Q: The target is an EamA domain-containing protein from Eurotiales, or possibly one domain of it: MPDSTLLKVAGYGSIIVSLLHAASGRKFQRLREFQTLPDVAYTFSMSAWYQGSGYLILAGLLNFQWAQDPSLLEQPLGRAMASVLSVIAWSASGWYLFRGLTVDGVIIAAAGLFQAWAALK

The starting design is a 69-residue minibinder: DDLEKFALGMFLFLVRLEDEKMKIIEGKDPNDPEVQKEILEAAARIVNDPETQEFFEAFRRLMEKSLNN

The predicted pose of the binder on its target:
């Protein structure tokens, strides 16, 4: 049974992470190696980073919408959307762990697990 | 309100962690296992700081409320 309290926690968490994700881009964007990328690679990387923050805002808003009406998560489309959020988190976690970014990978894995618990249990 | 305590606490916790990460990775390879170990140790210190206890207590109470539904 989806739980309104947990969905609000997921919503606030996603919004907070979106802000920190947007701010944290500066650490790699100021690297000389990054700034000398071919224009296409630079443009795609910059655009993708901030689209990621936009995604996190949307994910937060979805969780708030579900908190207002948890029955939406008992429908196939709602369950599919919550599943996609969890899979995105677990895919990102797997990539980070594979690349040695252990702390970020663990945090994102826990976030994906929490999303599934809040929305899919 | 436990949701307000959670949100403020999560924000402050993540800001502290990001500050520590930036200091630790200054001039280093973030993928280095030793760098990741330093980041993990910093996260552990922040988690054990009394100032973050309100955040974890608020989260715990919210989870208990959910389990009792």
């Amino acid at each position: 049974m989806p739980d309104s309290t947990l969905l609000k926690v997921a919503g606030y968490g996603s919004i907070i992470v979106s802000l920190l994700h947007a701010a944290s881009g500066r650490k790699f964007q100021r690297l000389r190696e990054f700034q000398t990328l071919p224009d296409v690679a630079y443009t795609f990387s910059m655009s993708a980073w901030y689209q990621g923050s936009g995604y996190l805002i949307l994910a937060g808003l979805l969780n708030f919408q579900w908190a207002q009406d948890p029955s939406l998560l008992e429908q196939p489309l709602g369950r599919a959307m919550a599943s996609v959020l969890s899979v995105i988190a677990w895919s990102a976690s797997g990539w980070y762990l594979f690349r040695g970014l252990t702390v970020d990978g663990v945090i994102i894995a826990a976030a994906g697990l929490f999303q599934a618990w809040a929305a899919l249990k | 309100d436990d949701l307000e305590k959670f949100a403020l606490g999560m924000f402050l916790f993540l800001v502290r962690l990001e500050d520590e990460k930036m200091k630790i990775i200054e001039g280093k390879d973030p993928n280095d296992p030793e760098v990741q170990k330093e980041i993990l140790e910093a996260a552990a210190r922040i988690v054990n700081d009394p100032e973050t206890q309100e955040f974890f207590e608020a989260f715990r109470r919210l989870m208990e409320k959910s389990l009792n539904n």

What is the site like?

A: It is largely helical. One stretch of the target presents V9, Y12, G13, I16 and L20, a mostly nonpolar surface leading to S24, K27 and F28. Another runs from target R99 through a short loop to V103 and D104, then on to F114 and W117. The binder's helix 1 lies along the first stretch, helix 2 meets the region around target V103, and helix 3 reaches target L6, V9, F114 and W117. All structures and outcomes here are computed predictions, not lab measurements.

Q: The first mutant changes the binder by E18->L, P30->W and L62->F. In helix 1, E18 forms a salt bridge with target K27; loop residue P30 grazes target G100 and L101; in helix 3, L62 rests on target T5 and V9. Would dropping it mean missing a better binder?

A: No, predicted binding declines, and the starting design stays. The mutant cannot be placed reliably on the target, so contacts don't reveal which change matters.

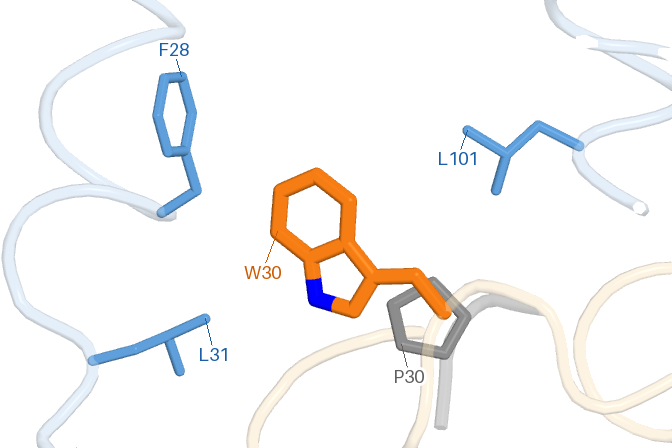
P30->W near target F28, L31 and L101, with the old side chain gray, the new one orange and target residues blue. In every panel, a dashed line is a polar contact in that particular model; the text counts only contacts that most of the models share.

Q: Take A7->K, E18->A and L67->K. A7, in helix 1, sits against target Y12, E18 pairs with target K27, and L67, in helix 3, brushes target W117. What happens to predicted affinity?

A: It falls, and no dependable complex emerges. Two lysines may be costly beside a largely nonpolar surface, though neither is tested alone.

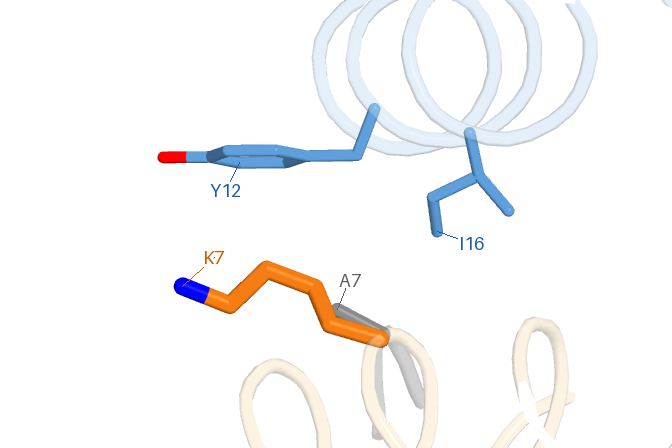
A7->K beside target Y12 and I16.

Q: M10 lies on target G13 and I16, its helix 1 neighbor L17 skims target I107, and L40, in helix 2, just reaches target V103. After M10->S, L17->M and L40->F, is binding more or less avid?

A: Much less avid, the prediction suggests, with the binder's position uncertain. Serine may be too short and polar to cover the space over the target's glycine.

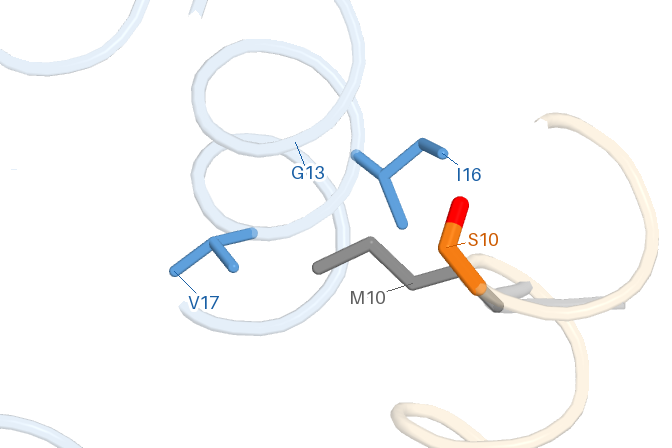
M10->S with target G13, I16 and V17, overlaid on the earlier design's pose.

Q: K21, in helix 1, pairs with target D104 but sits near the like charge of target K27. Q36, in helix 2, contacts target G100 through T102 and hydrogen-bonds to the target backbone at T102 and V103. Do K21->I and Q36->Y bind more tightly than the best design so far?

A: No, modelled binding is far weaker, without a trustworthy arrangement. Losing the charge pair or crowding the target loop with a ring could each contribute.

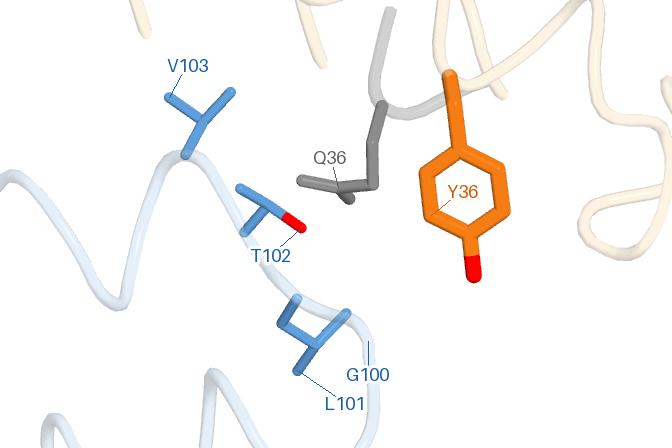
Q36->Y with target G100, L101, T102 and V103, overlaid on the earlier design's pose.

Q: Consider L3->V, M10->T and S66->R. L3, in helix 1, meets target K8 and Y12; M10 covers target G13 and I16; S66, in helix 3, hydrogen-bonds to target D3 and touches target L6. Would skipping this mutant cost me a better binder?

A: No, predicted binding drops sharply, and the placement is unresolved. Valine and threonine are shorter than what they replace and branch near the backbone, which may cost both reach and helix stability.

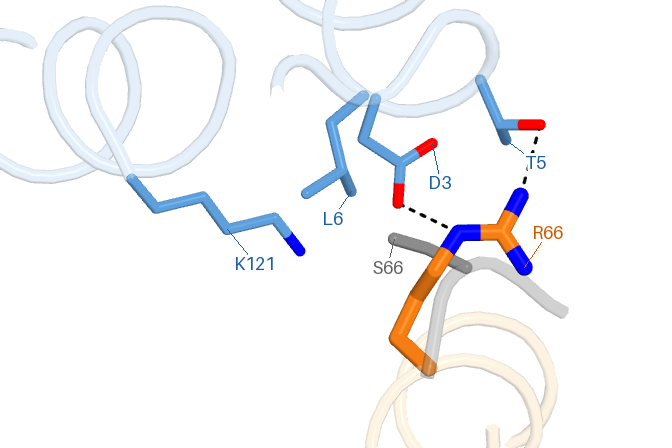
S66->R among target D3, T5, L6 and K121.

Q: Describe predicted affinity after E18->R, K65->M and S66->G. E18 pairs with target K27, K65 in helix 3 grazes target T5, and S66 meets target D3 and L6.

A: It falls steeply. With no reliable structure, I can only suggest that arginine repels target K27 or that glycine loosens helix 3.

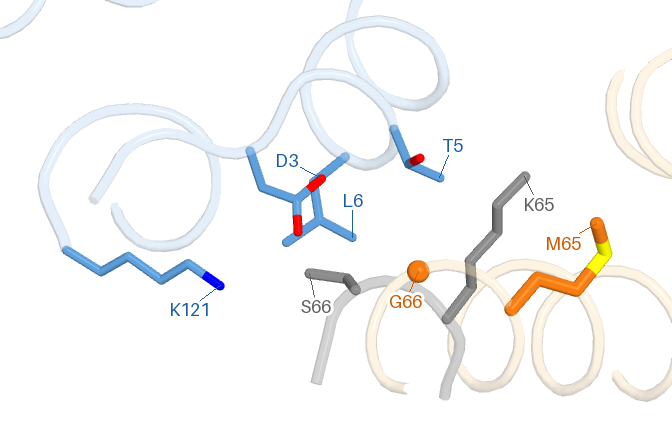
S66->G and K65->M with target D3, T5, L6 and K121, overlaid on the earlier design's pose.

Q: M22, in helix 1, leans on target K27, and N69, at the binder's tail, brushes target D3. Do M22->L and N69->F make binding more or less avid?

A: Far less avid, as modelled, and the complex is uncertain. Leucine may fit the lysine less well than flexible methionine, but the tail change could matter too.

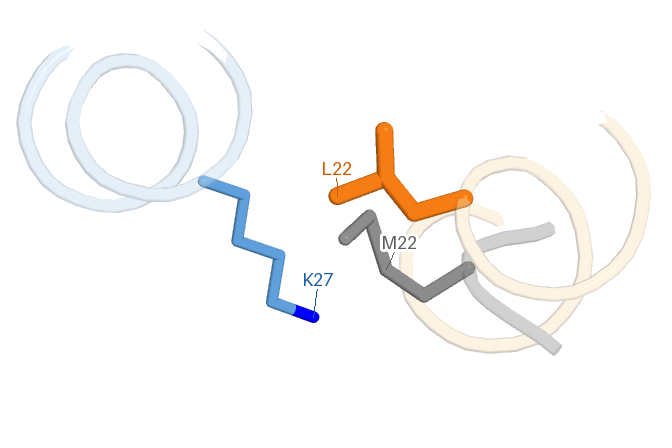
M22->L beside target K27.

Q: Now M10->S, F11->L and S66->L. M10 covers target G13 and I16, adjacent F11 also meets target I16, and S66 contacts target D3 and L6. Is binding tighter?

A: No, it is predicted to be much weaker, with no settled placement. Every mutant so far that puts a small polar residue at binder position 10 fares badly, which suggests methionine matters, although other changes always accompany it.

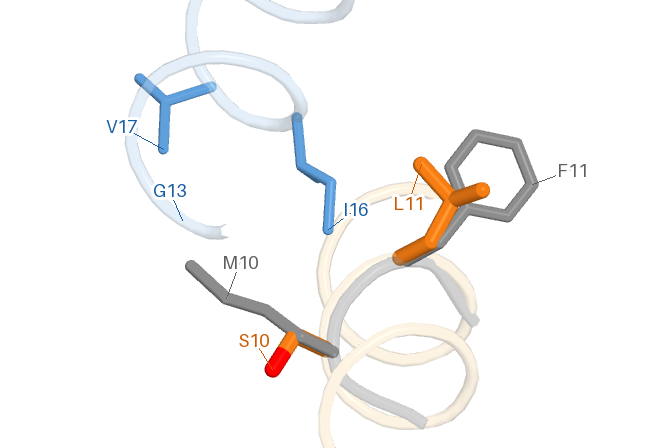
F11->L and M10->S with target G13, I16 and V17, overlaid on the earlier design's pose.

Q: In helix 1, F6 rests on target V9 and Y12, and L14 on target L20, while L40 in helix 2 skims target V103. Would leaving out the mutant with F6->M, L14->I and L40->H mean missing a better binder?

A: No, expected binding declines greatly, so the starting design remains the best design so far. The new contacts are unclear; reshaping these nonpolar side chains together may spoil the fit.

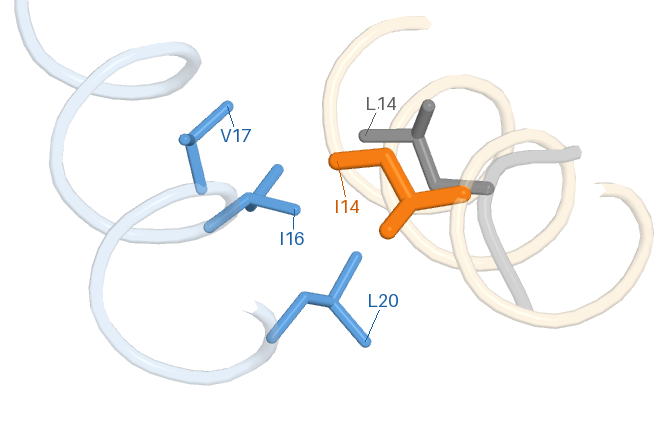
L14->I with target I16, V17 and L20, overlaid on the earlier design's pose.

Q: How does predicted affinity respond to V15->S, N31->L and S66->A? V15, in helix 1, grazes target L20; loop residue N31 hydrogen-bonds to the backbone of target R99; S66 bonds to target D3 and touches target L6.

A: It rises, and all three changes carry forward. Binder L31 lies against target R99 and L101, A66 keeps target L6 without the hydrogen bond, and S15 still only grazes target L20. Elsewhere, F11 gains target L20 and L40 settles onto target V103. A7 eases off target Y12, K21 is no longer near target K27, and Q36 loses its bond to target V103. Added nonpolar contact plausibly outweighs the lost hydrogen bonds, but no single change can take the credit.

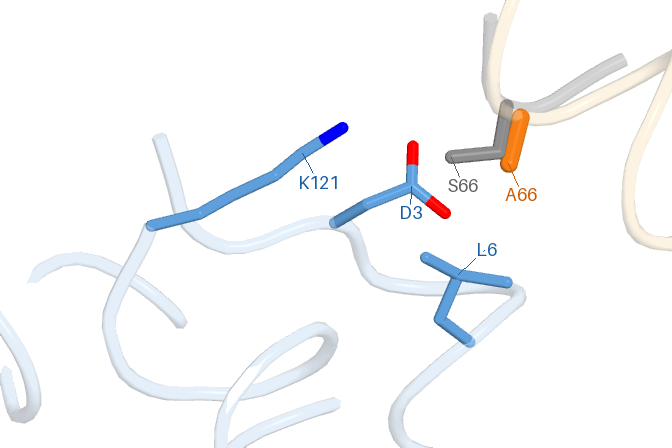
S66->A near target D3, L6 and K121.

Q: On that new design, L3 meets target K8 and Y12, loop residue K28 brushes target E33, and F59, in helix 3, spans target V9 and F114. After L3->I, K28->A and F59->T, is binding more or less avid?

A: Less avid, by prediction. I3 keeps the same partners, but A28 and T59 hold no steady contact. N69 gains a hydrogen bond to target D3, which probably cannot replace the aromatic ring's packing across two target helices.

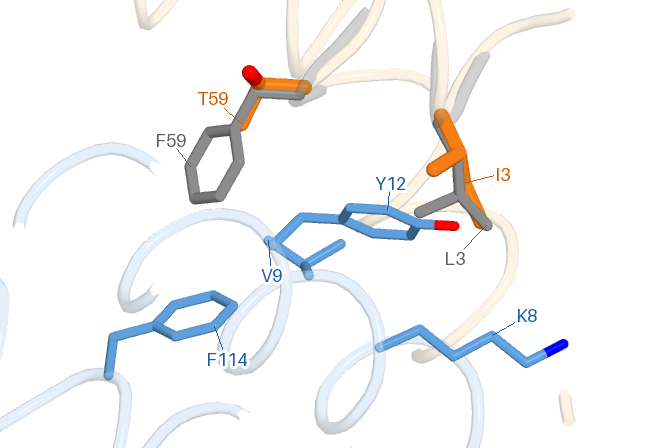
L3->I and F59->T with target K8, V9, Y12 and F114.

Q: F11 now covers target I16 and L20, K21 pairs with target D104, and I39, in helix 2, presses on target V103. Do F11->L, K21->R and I39->M give tighter binding than the best design so far?

A: No, computed binding is far weaker, and no convincing complex forms. Each change preserves charge or nonpolar character, so shape may matter, though there are no contacts to show where.

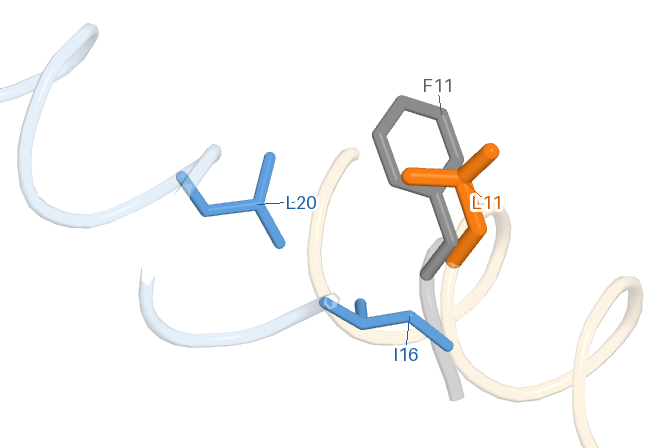
F11->L beside target I16 and L20.

Q: Next are E18->M and M22->F. In the best design so far, E18 rests against target S24 and M22 against target K27. Would dropping this mutant mean missing a better binder?

A: Yes, keep both changes; it is predicted to bind better. M18 stretches across target L20, A23, S24 and K27, while F22 covers target S24, K27 and F28. Lysine has a long hydrocarbon stem beneath its charge, so the pair probably extends the nonpolar interface along this helix. Their separate contributions are unknown.

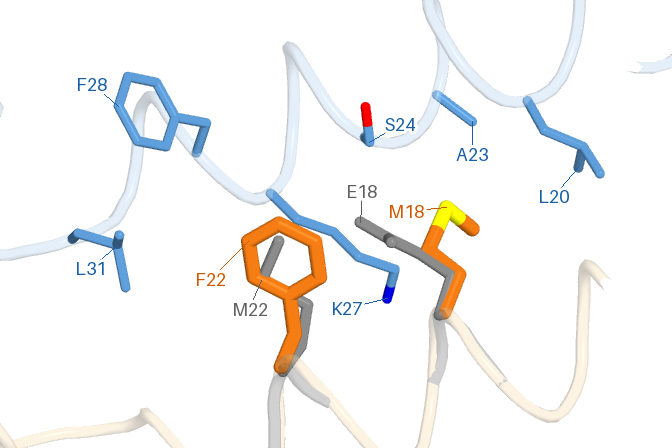
E18->M and M22->F with target L20, A23, S24, K27 and F28.

Q: Describe predicted affinity with A7->S, I39->V and T52->F added. A7 now skims target I16, I39 sits on target V103, and loop residue T52 has no lasting target contact.

A: It rises, making this the best design so far. S7 lightly touches target Y12 and I16, V39 keeps target V103, and F52 finds no steady partner. Binder L17 loses packing with target V103, M63 loses target L6, and Q36 loses its hydrogen bond to target T102. These contacts don't explain the gain.

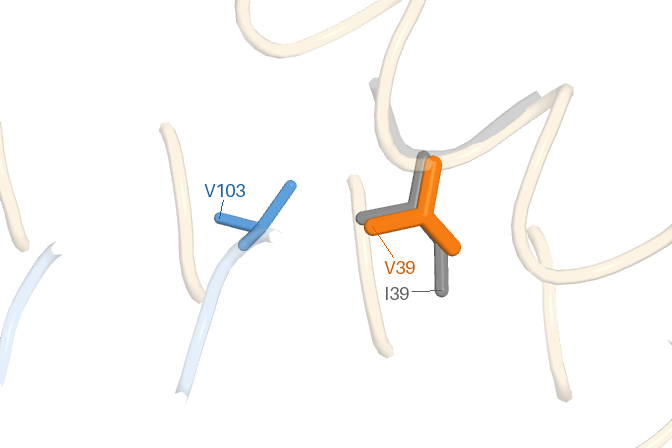
I39->V beside target V103.

Q: L3 meets target K8 and Y12, while V39 and L40 both lie against target V103. After L3->M, V39->A and L40->Y, is binding more or less avid?

A: Less avid, the prediction says. M3 adds target V9 and Q36 regains its bond to target T102, but A39 and Y40 scarcely reach target V103, and M18 loses target A23. A looser fit around that target valine is a likely cost.

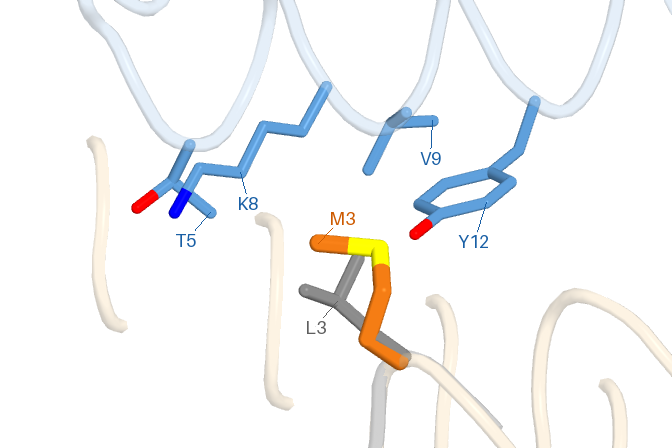
L3->M among target T5, K8, V9 and Y12.

Q: S7 brushes target Y12 and I16, F11 covers target I16 and L20, and F22 meets target S24, K27 and F28. Do S7->V, F11->I and F22->I tighten binding?

A: No, modelled binding is weaker. V7 sits more fully on target Y12 and I16, but I11 keeps only target I16, and I22 merely grazes target K27. M18 also loses target A23, and L62 loses target T5 and V9. Isoleucine seems to lack the reach of the rings.

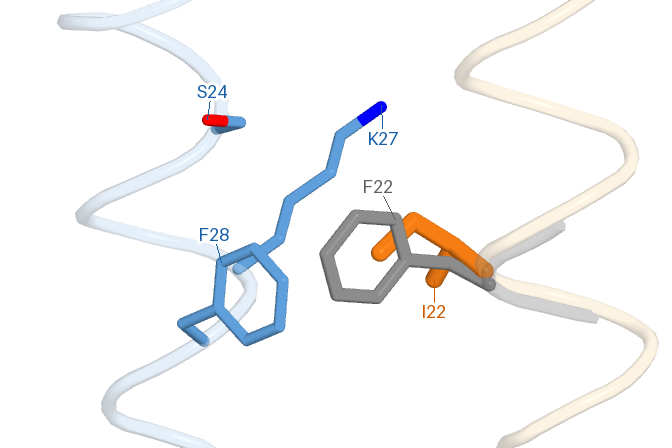
F22->I near target S24, K27 and F28.

Q: F6 now rests on target V9, and K65 skims target T5. If I pass over F6->Y with K65->L, do I miss a better binder?

A: No, predicted binding is about the same, so neither is kept. Y6 retains the packing and adds a hydrogen bond to the backbone of target V9, L65 still skims target T5, and M10 loses target G13. The new bond may only repay the cost of taking the hydroxyl out of water.

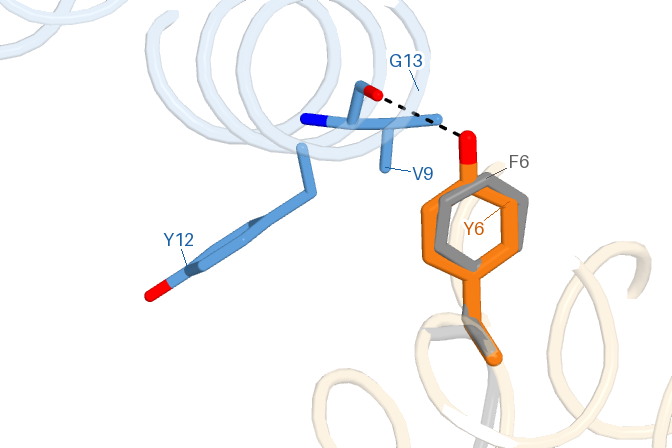
F6->Y with target V9, Y12 and G13.

Q: What happens to predicted affinity with F6->Y and F22->R? F6 touches target V9, and F22 covers target S24, K27 and F28.

A: It falls sharply. Y6 makes the same backbone bond, and M10 again loses target G13. R22 retains only target K27, bringing two positive charges together, while M18 loses target A23 and K27. Since F6->Y looks harmless in the previous mutant, F22->R is the likelier cause, probably through repulsion and lost packing.

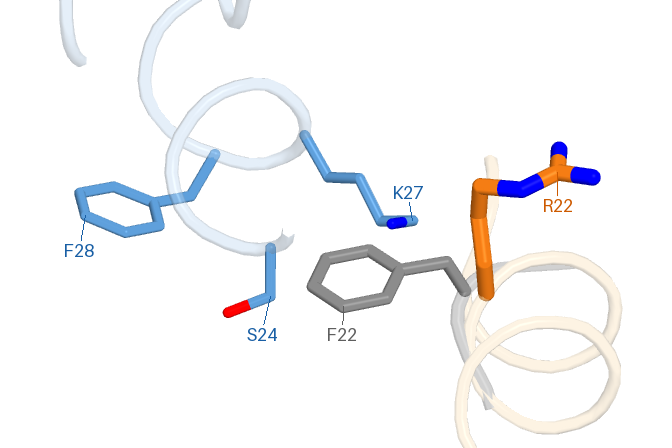
F22->R near target S24, K27 and F28.

Q: Which design comes out best overall?

A: The one carrying A7->S, V15->S, E18->M, M22->F, N31->L, I39->V, T52->F and S66->A. It has a confidently modelled interface and is predicted to bind far better than the start.

Its sequence is: DDLEKFSLGMFLFLSRLMDEKFKIIEGKDPLDPEVQKEVLEAAARIVNDPEFQEFFEAFRRLMEKALNN

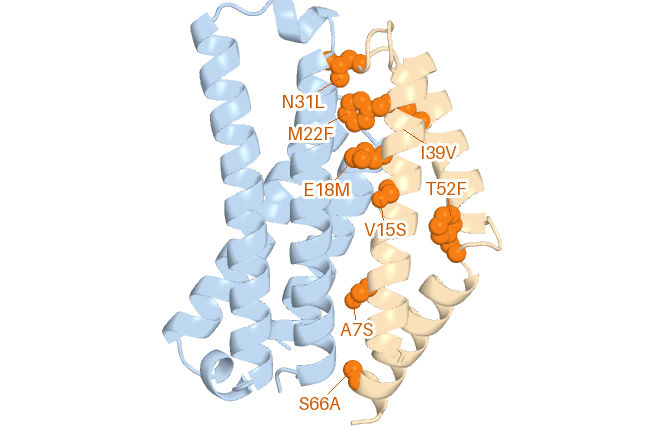
The final complex, with the target pale blue, the binder pale orange and side chains that differ from the start as orange spheres.

Q: What does this target want from a binder?

A: The predictions favor a long nonpolar face on helix 1. Binder L3, F6, M10, F11 and L14 cover the target from K8 to L20, and a flexible M18 with an aromatic F22 continues that cover to target F28. Salt bridges flank it, from binder D19 to target K27 and binder K21 to target D104.

Around the target loop, they favor binder L31 and Q36, with aliphatic V39, L40 and A43 gathered on target V103. In helix 3, they favor aromatic F59 across target V9 and F114, L62 on target T5 and V9, a small A66 on target L6, and M63 and L67 on target W117.

They disfavor positive charge at binder position 22, small polar residues at 10, losing the rings at 11, 22 or 59, and looser packing around target V103. Because the changes come in groups, these preferences are inferences, but well-fitted nonpolar contact generally does more for predicted binding than an extra hydrogen bond.